Biochemist: The target is peptide-methionine (R)-S-oxide reductase from Amniota: NTGSLTKCEPSLAKSDWQRKLTPEQFYVTREKGTELPFSGIYLNTKEAGMYHCVCCDSPLFSSEKKYCSGTGWPSFSEAHGTSGSDESNTGILRRLDTSLGLARTEVVCKQAHLGHVFPDGPGPTGQRFCINSVALKFKPSKH

The starting design is a 63-residue minibinder: MSREEVEEAFKEMFAYLEYMLAFIQIAEYRGEISSQEAGLMLARVAALMKLLERAREEFRRRQ

Co-folded model of the target and the binder:
Amino acid sequence: NTGSLTKCEPSLAKSDWQRKLTPEQFYVTREKGTELPFSGIYLNTKEAGMYHCVCCDSPLFSSEKKYCSGTGWPSFSEAHGTSGSDESNTGILRRLDTSLGLARTEVVCKQAHLGHVFPDGPGPTGQRFCINSVALKFKPSKH
Amino acid sequence: MSREEVEEAFKEMFAYLEYMLAFIQIAEYRGEISSQEAGLMLARVAALMKLLERAREEFRRRQ
């Protein structure tokens, strides 16, 4: 139901995802749900490291690009691996999302819905990747 | 109000509407409201978001 159709990878059956993921992880990543605002454990995290997909373990966002947007969800200014405007070496894809009758840009990885990206972000990118904590697994930096 | 203050107000209003979307969708997923009820509520929030987008575009055009 929720994978990327343009960079298709073999995926587990729905029942396998339901066994691997918590109900909330499944709701967000496989059913395109949105976690409740202010509920995510990574909303205010400042620790250095890398945010990976809970479904496929791809690195998606660096803590260095995380910022406080004043919203109820974790926000990033660009995906890990972005070079200028080129996202081809990142773990994310963008998709037009007209569900709800609104035109939004969905952000996915190969196995998961992650959130949306908006043009109201800071700095030179101008982008705000609004990402569900539940879709992410944080790995701290080490020497 | 300054331009920056008006922009921040729009950002805040959009955030509240996004909160309403998230609350409605999870209530439906949990079976606390029917899909028909959720659909009506989501359509109303989406309509408000469209109007707010238009208001923000008009504000920016006049700057």

Where do they meet?

Structural biologist: The binder's first helix lies across target Y27, the T34–F38 loop, W73 and R104. Its second helix covers target L100 and L102. All structures and binding effects here are computed, not measured, and may be mistaken.

Biochemist: Taking the start as our reference, is Y29W/M49D beneficial, detrimental or neutral?

Structural biologist: Beneficial, by prediction, so this mutant becomes the reference. In the first helix, the larger W29 keeps target Y27 and trades E31 for P23 and E24. In the second, D49 touches target L102 as methionine did. Binder Q25 gains a hydrogen bond to the target's K32 backbone, and binder L21 reaches target L102. Either edit could be responsible.

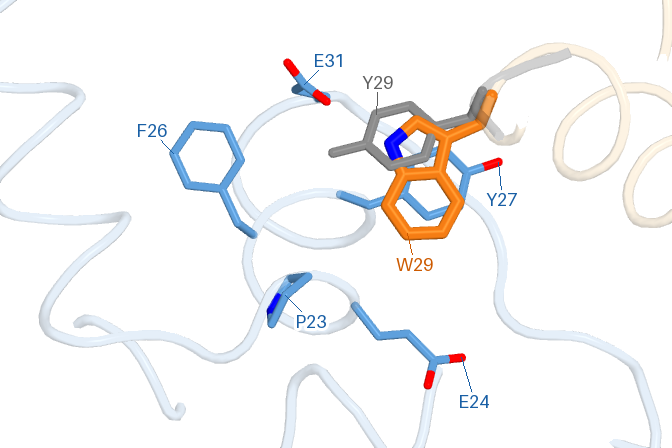
Y29W beside target P23, E24, Y27 and E31, with the old side chain gray, the new orange and the target blue. Throughout, dashed lines are the polar contacts of just the one model drawn; the discussion ignores those that don't recur across predictions.

Biochemist: Is I26Y/L42F/L51S tighter or looser than the reference?

Structural biologist: Predicted tighter, and all three edits carry forward. Binder Y26 keeps isoleucine's contacts with target Y27 and L36 and adds a backbone hydrogen bond to Y27. Binder F42 replaces leucine against target L100, while position 51 makes no lasting contact. The rings may cover these hydrophobic patches better, though neither is tested alone.

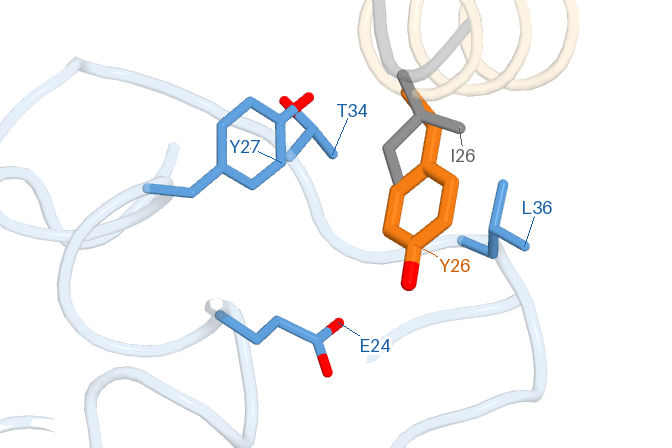
I26Y beside target Y27 and L36.

Biochemist: Would Y26I/W29Y/D49M bind any differently?

Structural biologist: Yes, much more weakly in the prediction. These reversions cost position 26 its contact with target L36, and position 29 its contacts with P23 and E24. Binder M49 still meets target L102, but binder L21 no longer does. The reference stays.

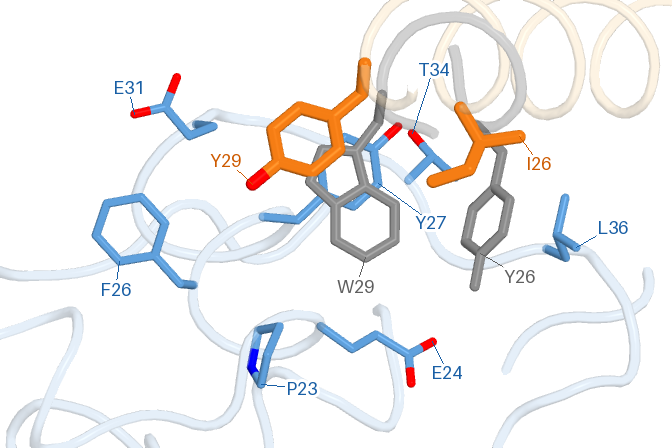
W29Y and Y26I near target P23, E24, Y27 and L36.

Biochemist: Does Q25I/Y26W weaken or strengthen the association?

Structural biologist: It is predicted to weaken it greatly. Binder Q25 hydrogen-bonds with target Y27, K32 and T34. Isoleucine has no amide and merely rests against target Y27 and L100. Binder W26 keeps its backbone bond and target L36 but stops leaning on Y27. The lost hydrogen bonds are a plausible cause.

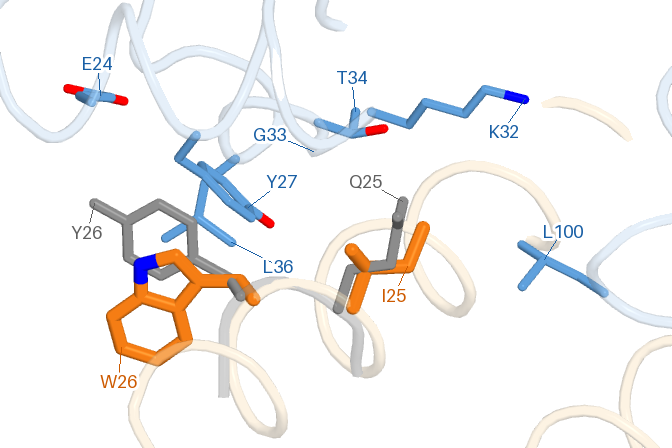
Q25I and Y26W near target Y27, K32, T34 and L36.

Biochemist: Is Y26I/F42I a gain, a loss or neutral?

Structural biologist: A predicted loss. Both isoleucines keep the rings' hydrophobic partners, but position 26 loses its backbone bond to target Y27, and binder Q25 its bonds to target K32 and T34. The rings may help seat that glutamine.

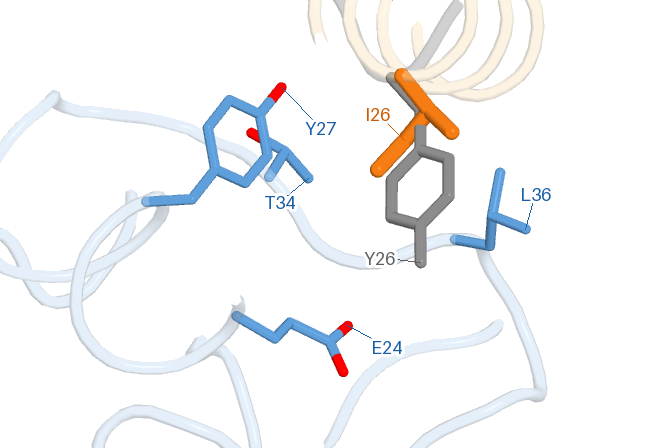
Y26I beside target Y27, T34 and L36.

Biochemist: What does Y19Q/S34T do to binding strength?

Structural biologist: Predicted strength increases, making this the reference. Binder Q19 gives up tyrosine's contact with target F38, keeps P37 and W73, and hydrogen-bonds to the T71 backbone. Binder A15 now touches T71 too. Binder position 34 sits in a loop without steady target contact, so the new amide is the likelier contributor.

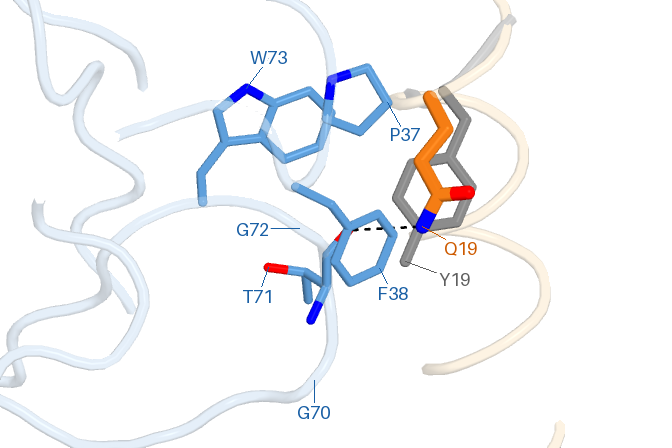
Y19Q among target P37, F38, T71 and W73.

Biochemist: Would you call E18M/A22Y beneficial, detrimental or neutral?

Structural biologist: Detrimental, as modelled. Binder E18 forms a salt bridge with target R104 and lies against W73 and F118, whereas uncharged methionine only grazes the target. Binder Y22 keeps alanine's partners, target T34 and W73, but its bulk may disturb binder Q25, whose hydrogen bonds rearrange.

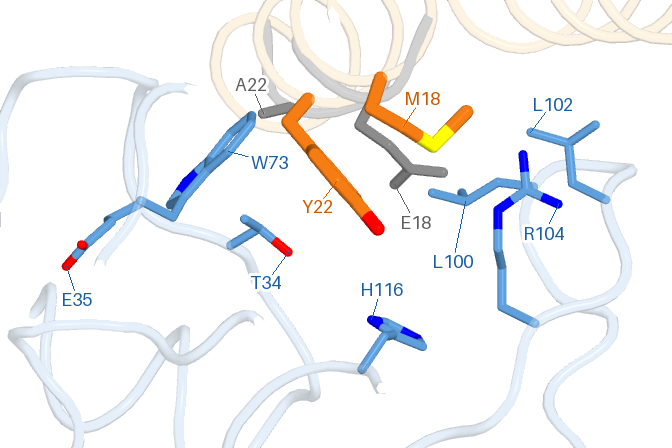
A22Y and E18M near target T34, W73 and R104.

Biochemist: Is L21M/A22Y a tighter or looser binder?

Structural biologist: Far looser, by prediction. Binder M21 retains target L100 and L102, and Y22 adds a hydrogen bond to target R104. However, binder K11, A15 and E18 lose target D120, T71 and W73, respectively. A ring replacing alanine may wedge that stretch of helix away.

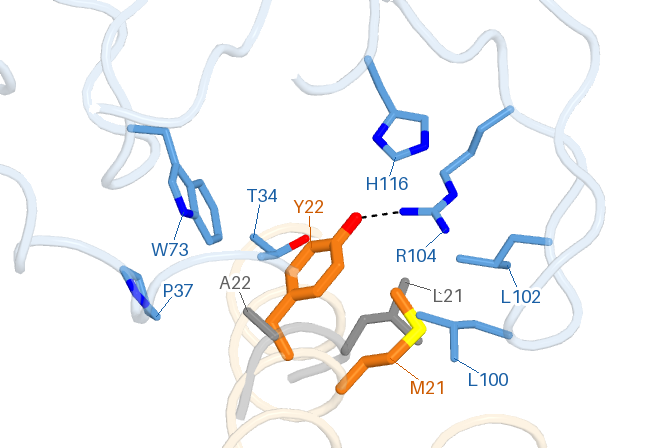
A22Y and L21M near target T34, W73, L100, L102 and R104.

Biochemist: Would Y26Q/K50E change binding?

Structural biologist: Essentially no change is predicted, so the reference stays. Binder Q26 keeps target L36 and exchanges the bond to Y27 for one to the target's T34 backbone, perhaps compensating for the ring. Binder position 50 has no steady contact with either charge.

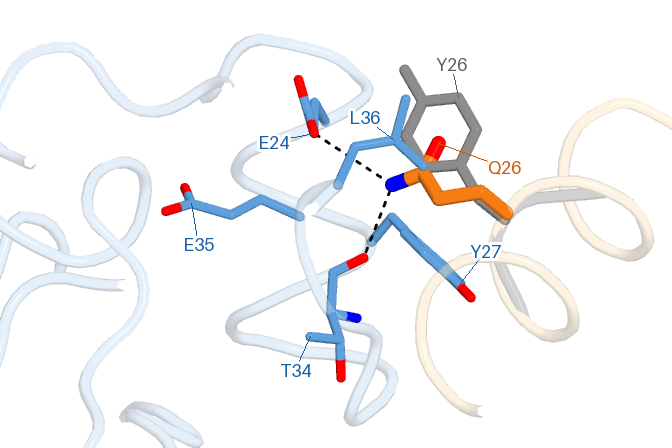
Y26Q beside target Y27, T34 and L36.

Biochemist: Does Q19Y/W29Y/F42L strengthen or weaken the association?

Structural biologist: It weakens the modelled association. Binder Y19 regains target F38 but loses the T71 backbone bond, again suggesting that this bond matters more. Binder Y29 keeps target Y27 and hydrogen-bonds to the P23 backbone but leaves E24, while binder L42 still meets target L100. Any of the three could contribute.

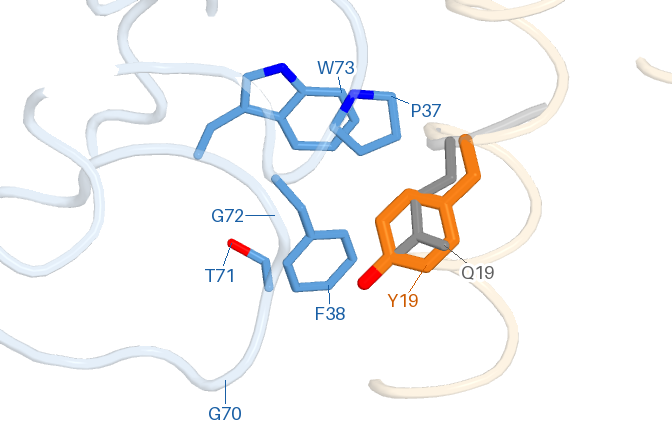
Q19Y among target P37, F38, T71 and W73.

Biochemist: Gain, loss or neutral for F23H/E32R?

Structural biologist: Neutral in the prediction. Histidine lies against target L36 and P37 as phenylalanine does, so a more polar ring seems acceptable. Binder loop position 32 has no stable target contact before or after.

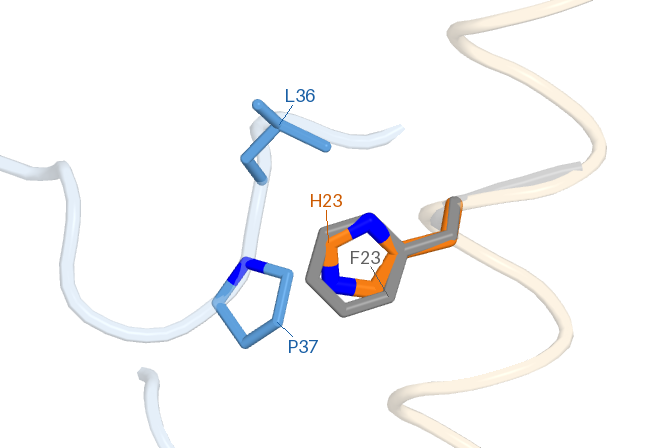
F23H beside target L36 and P37.

Biochemist: How does E18K/Q25M affect binding strength?

Structural biologist: Predicted strength falls sharply. No reliable bound arrangement emerges, so the new contacts are unknown. Chemically, lysine would bring positive charge toward target R104, and methionine would remove the amide that suits target K32 and T34.

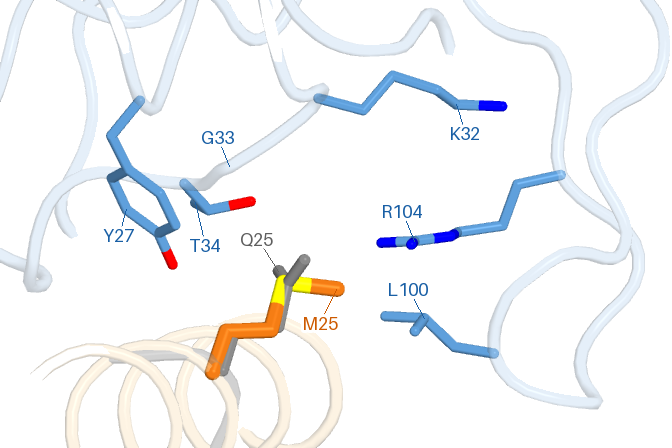
Q25M laid onto the reference's pose, near target Y27, K32, T34 and L100.

Biochemist: Which label fits Q19I/Y26R: beneficial, detrimental or neutral?

Structural biologist: Detrimental, as computed. Binder I19 keeps target P37 and W73 but loses the T71 bond. Binder R26 gains a salt bridge with target E24 and a bond to the target's T34 backbone, while binder W29 loses target P23 and E24. The new polar contacts apparently fail to repay those losses.

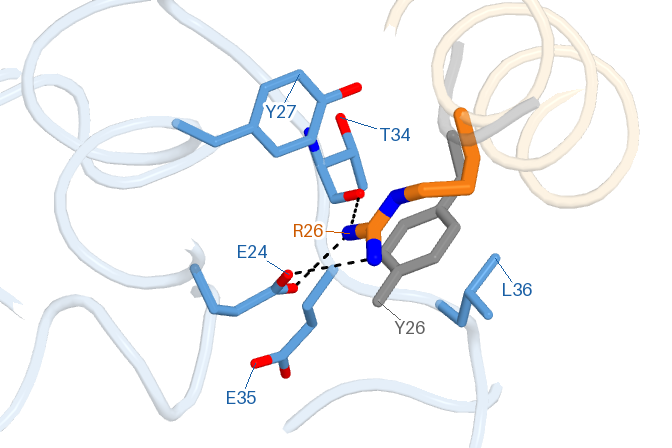
Y26R near target E24, Y27, T34 and L36.

Biochemist: Is F23Y/W29Y/T34S tighter or looser?

Structural biologist: Neither; predicted affinity roughly matches the reference. Binder Y23 keeps target L36 and P37, and binder position 34 still lacks a steady partner. Binder Y29 retains only target Y27, so tryptophan's reach to P23 and E24 seems dispensable here.

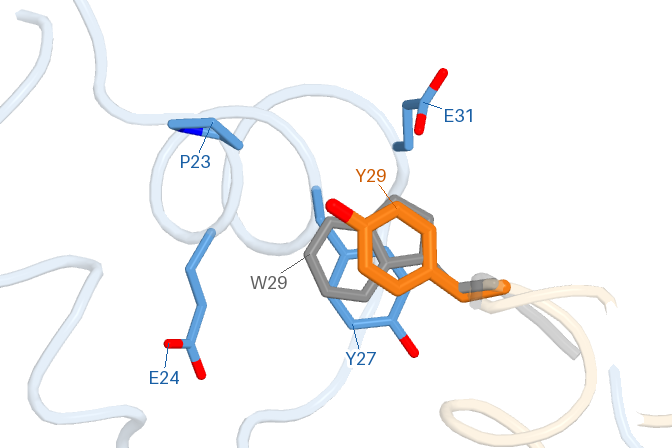
W29Y beside target P23, E24 and Y27.

Biochemist: Would K11H/A22N bind differently from the reference?

Structural biologist: Yes, far more weakly, by prediction. Binder K11 rests against target D120, which histidine only brushes. Binder N22 adds a hydrogen bond to target T34, but binder Q25 and Y26 lose bonds to target K32 and Y27, respectively. Enlarging position 22 may again unsettle its neighbors.

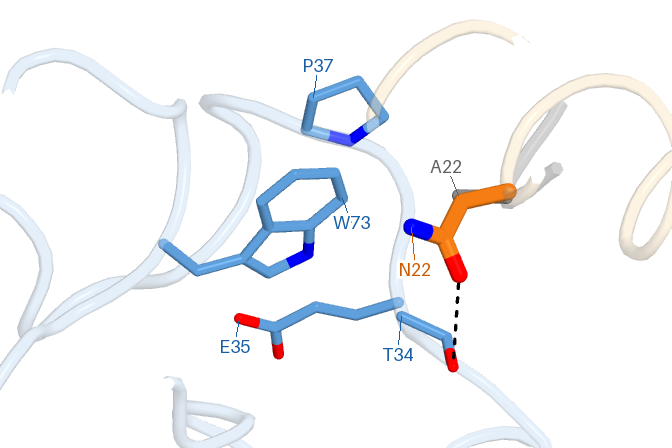
A22N near target T34, P37 and W73.

Biochemist: Does K11H/Q19D/Q25H weaken or strengthen binding?

Structural biologist: It weakens predicted binding. Binder H11 keeps target D120 this time, but binder D19 loses target W73 and T71, retaining only P37. Binder H25 holds target Y27 but loses K32, T34 and L100. Polarity alone apparently cannot replace glutamine's reach and bonding geometry.

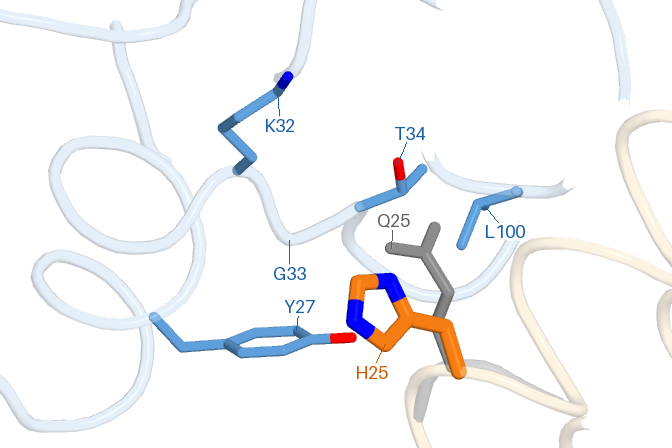
Q25H near target Y27, K32, T34 and L100.

Biochemist: Does K11R/Y26W count as gain, loss or neutral?

Structural biologist: Neutral, as modelled. Arginine keeps target D120, and tryptophan preserves target L36 and the backbone bond to Y27. That tolerance points toward Q25I as the main problem in Q25I/Y26W, although the backgrounds differ.

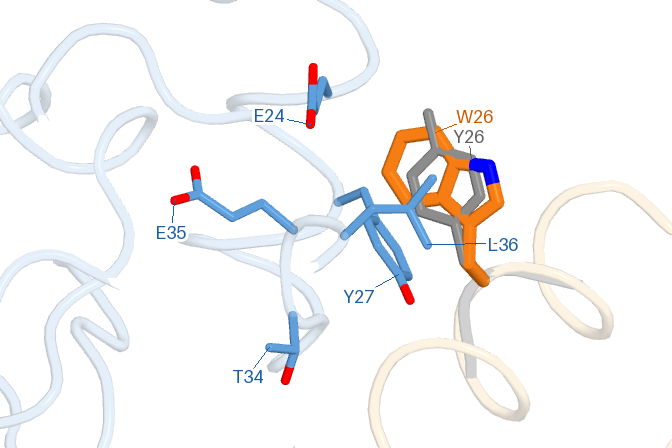
Y26W beside target Y27 and L36.

Biochemist: What is the impact of F23I/Y26F on binding strength?

Structural biologist: Predicted strength is essentially unaffected. Binder I23 loses target L36 but keeps P37. Binder F26 touches target Y27 and L36 and retains the backbone bond, so tyrosine's hydroxyl appears unnecessary.

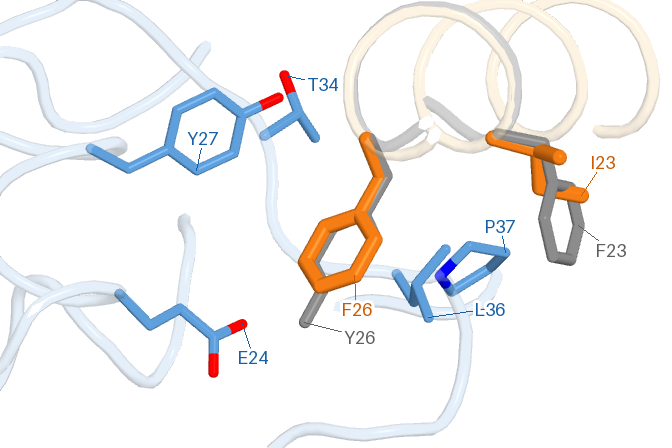
Y26F and F23I near target Y27, L36 and P37.

Biochemist: Is W29L/D49I beneficial, detrimental or neutral?

Structural biologist: Strongly detrimental in the prediction. Binder L29 keeps only target Y27, while I49 still meets target L102. Binder K11 and L21 lose target D120 and L102, and binder Q25 loses its bond to target Y27. Either the missing ring or the missing charge could matter, though position 49's own contacts explain no preference for aspartate.

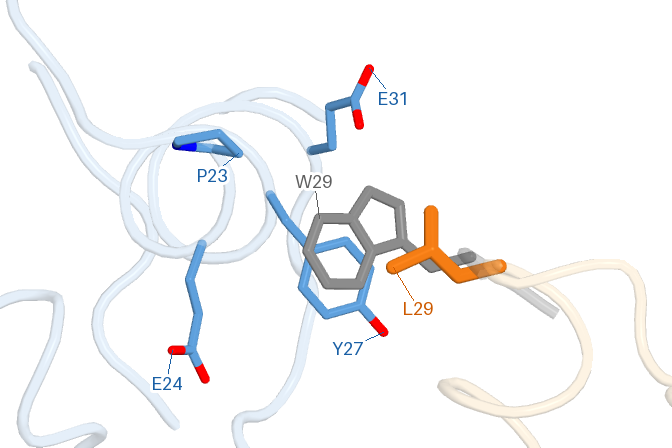
W29L beside target P23, E24 and Y27.

Biochemist: Which design comes out best?

Structural biologist: The mutant carrying Y19Q/I26Y/Y29W/S34T/L42F/M49D/L51S, with a confidently modelled interface and far better predicted binding than the start: MSREEVEEAFKEMFAYLEQMLAFIQYAEWRGEITSQEAGLMFARVAALDKSLERAREEFRRRQ

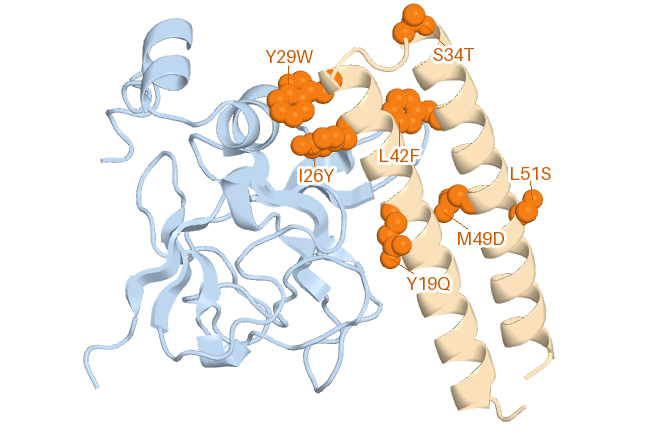
The final complex, with the target pale blue, the binder pale orange and side chains differing from the start as orange spheres.

Biochemist: What does this target want from a binder?

Structural biologist: The predictions favor a first helix with well-placed polar groups: Q19 for the target's T71 backbone, Q25 for target K32 and T34, and acidic E18 for target R104. They favor small A22 against target T34 and W73, and accept lysine or arginine at 11 near target D120.

Around these, binder L21, F42 and A46 provide hydrophobic cover for target L100 and L102, with aspartate favored at 49 for unclear reasons. An aromatic residue at 29 suits target Y27. Position 26 accepts aromatic rings or glutamine beside target L36, and 23 is permissive.

The predictions discourage enlarging 22, replacing either glutamine, removing the charge at 18, or putting aliphatic residues at 29 and 49. Since every mutant combines edits, each single-position preference remains an inference.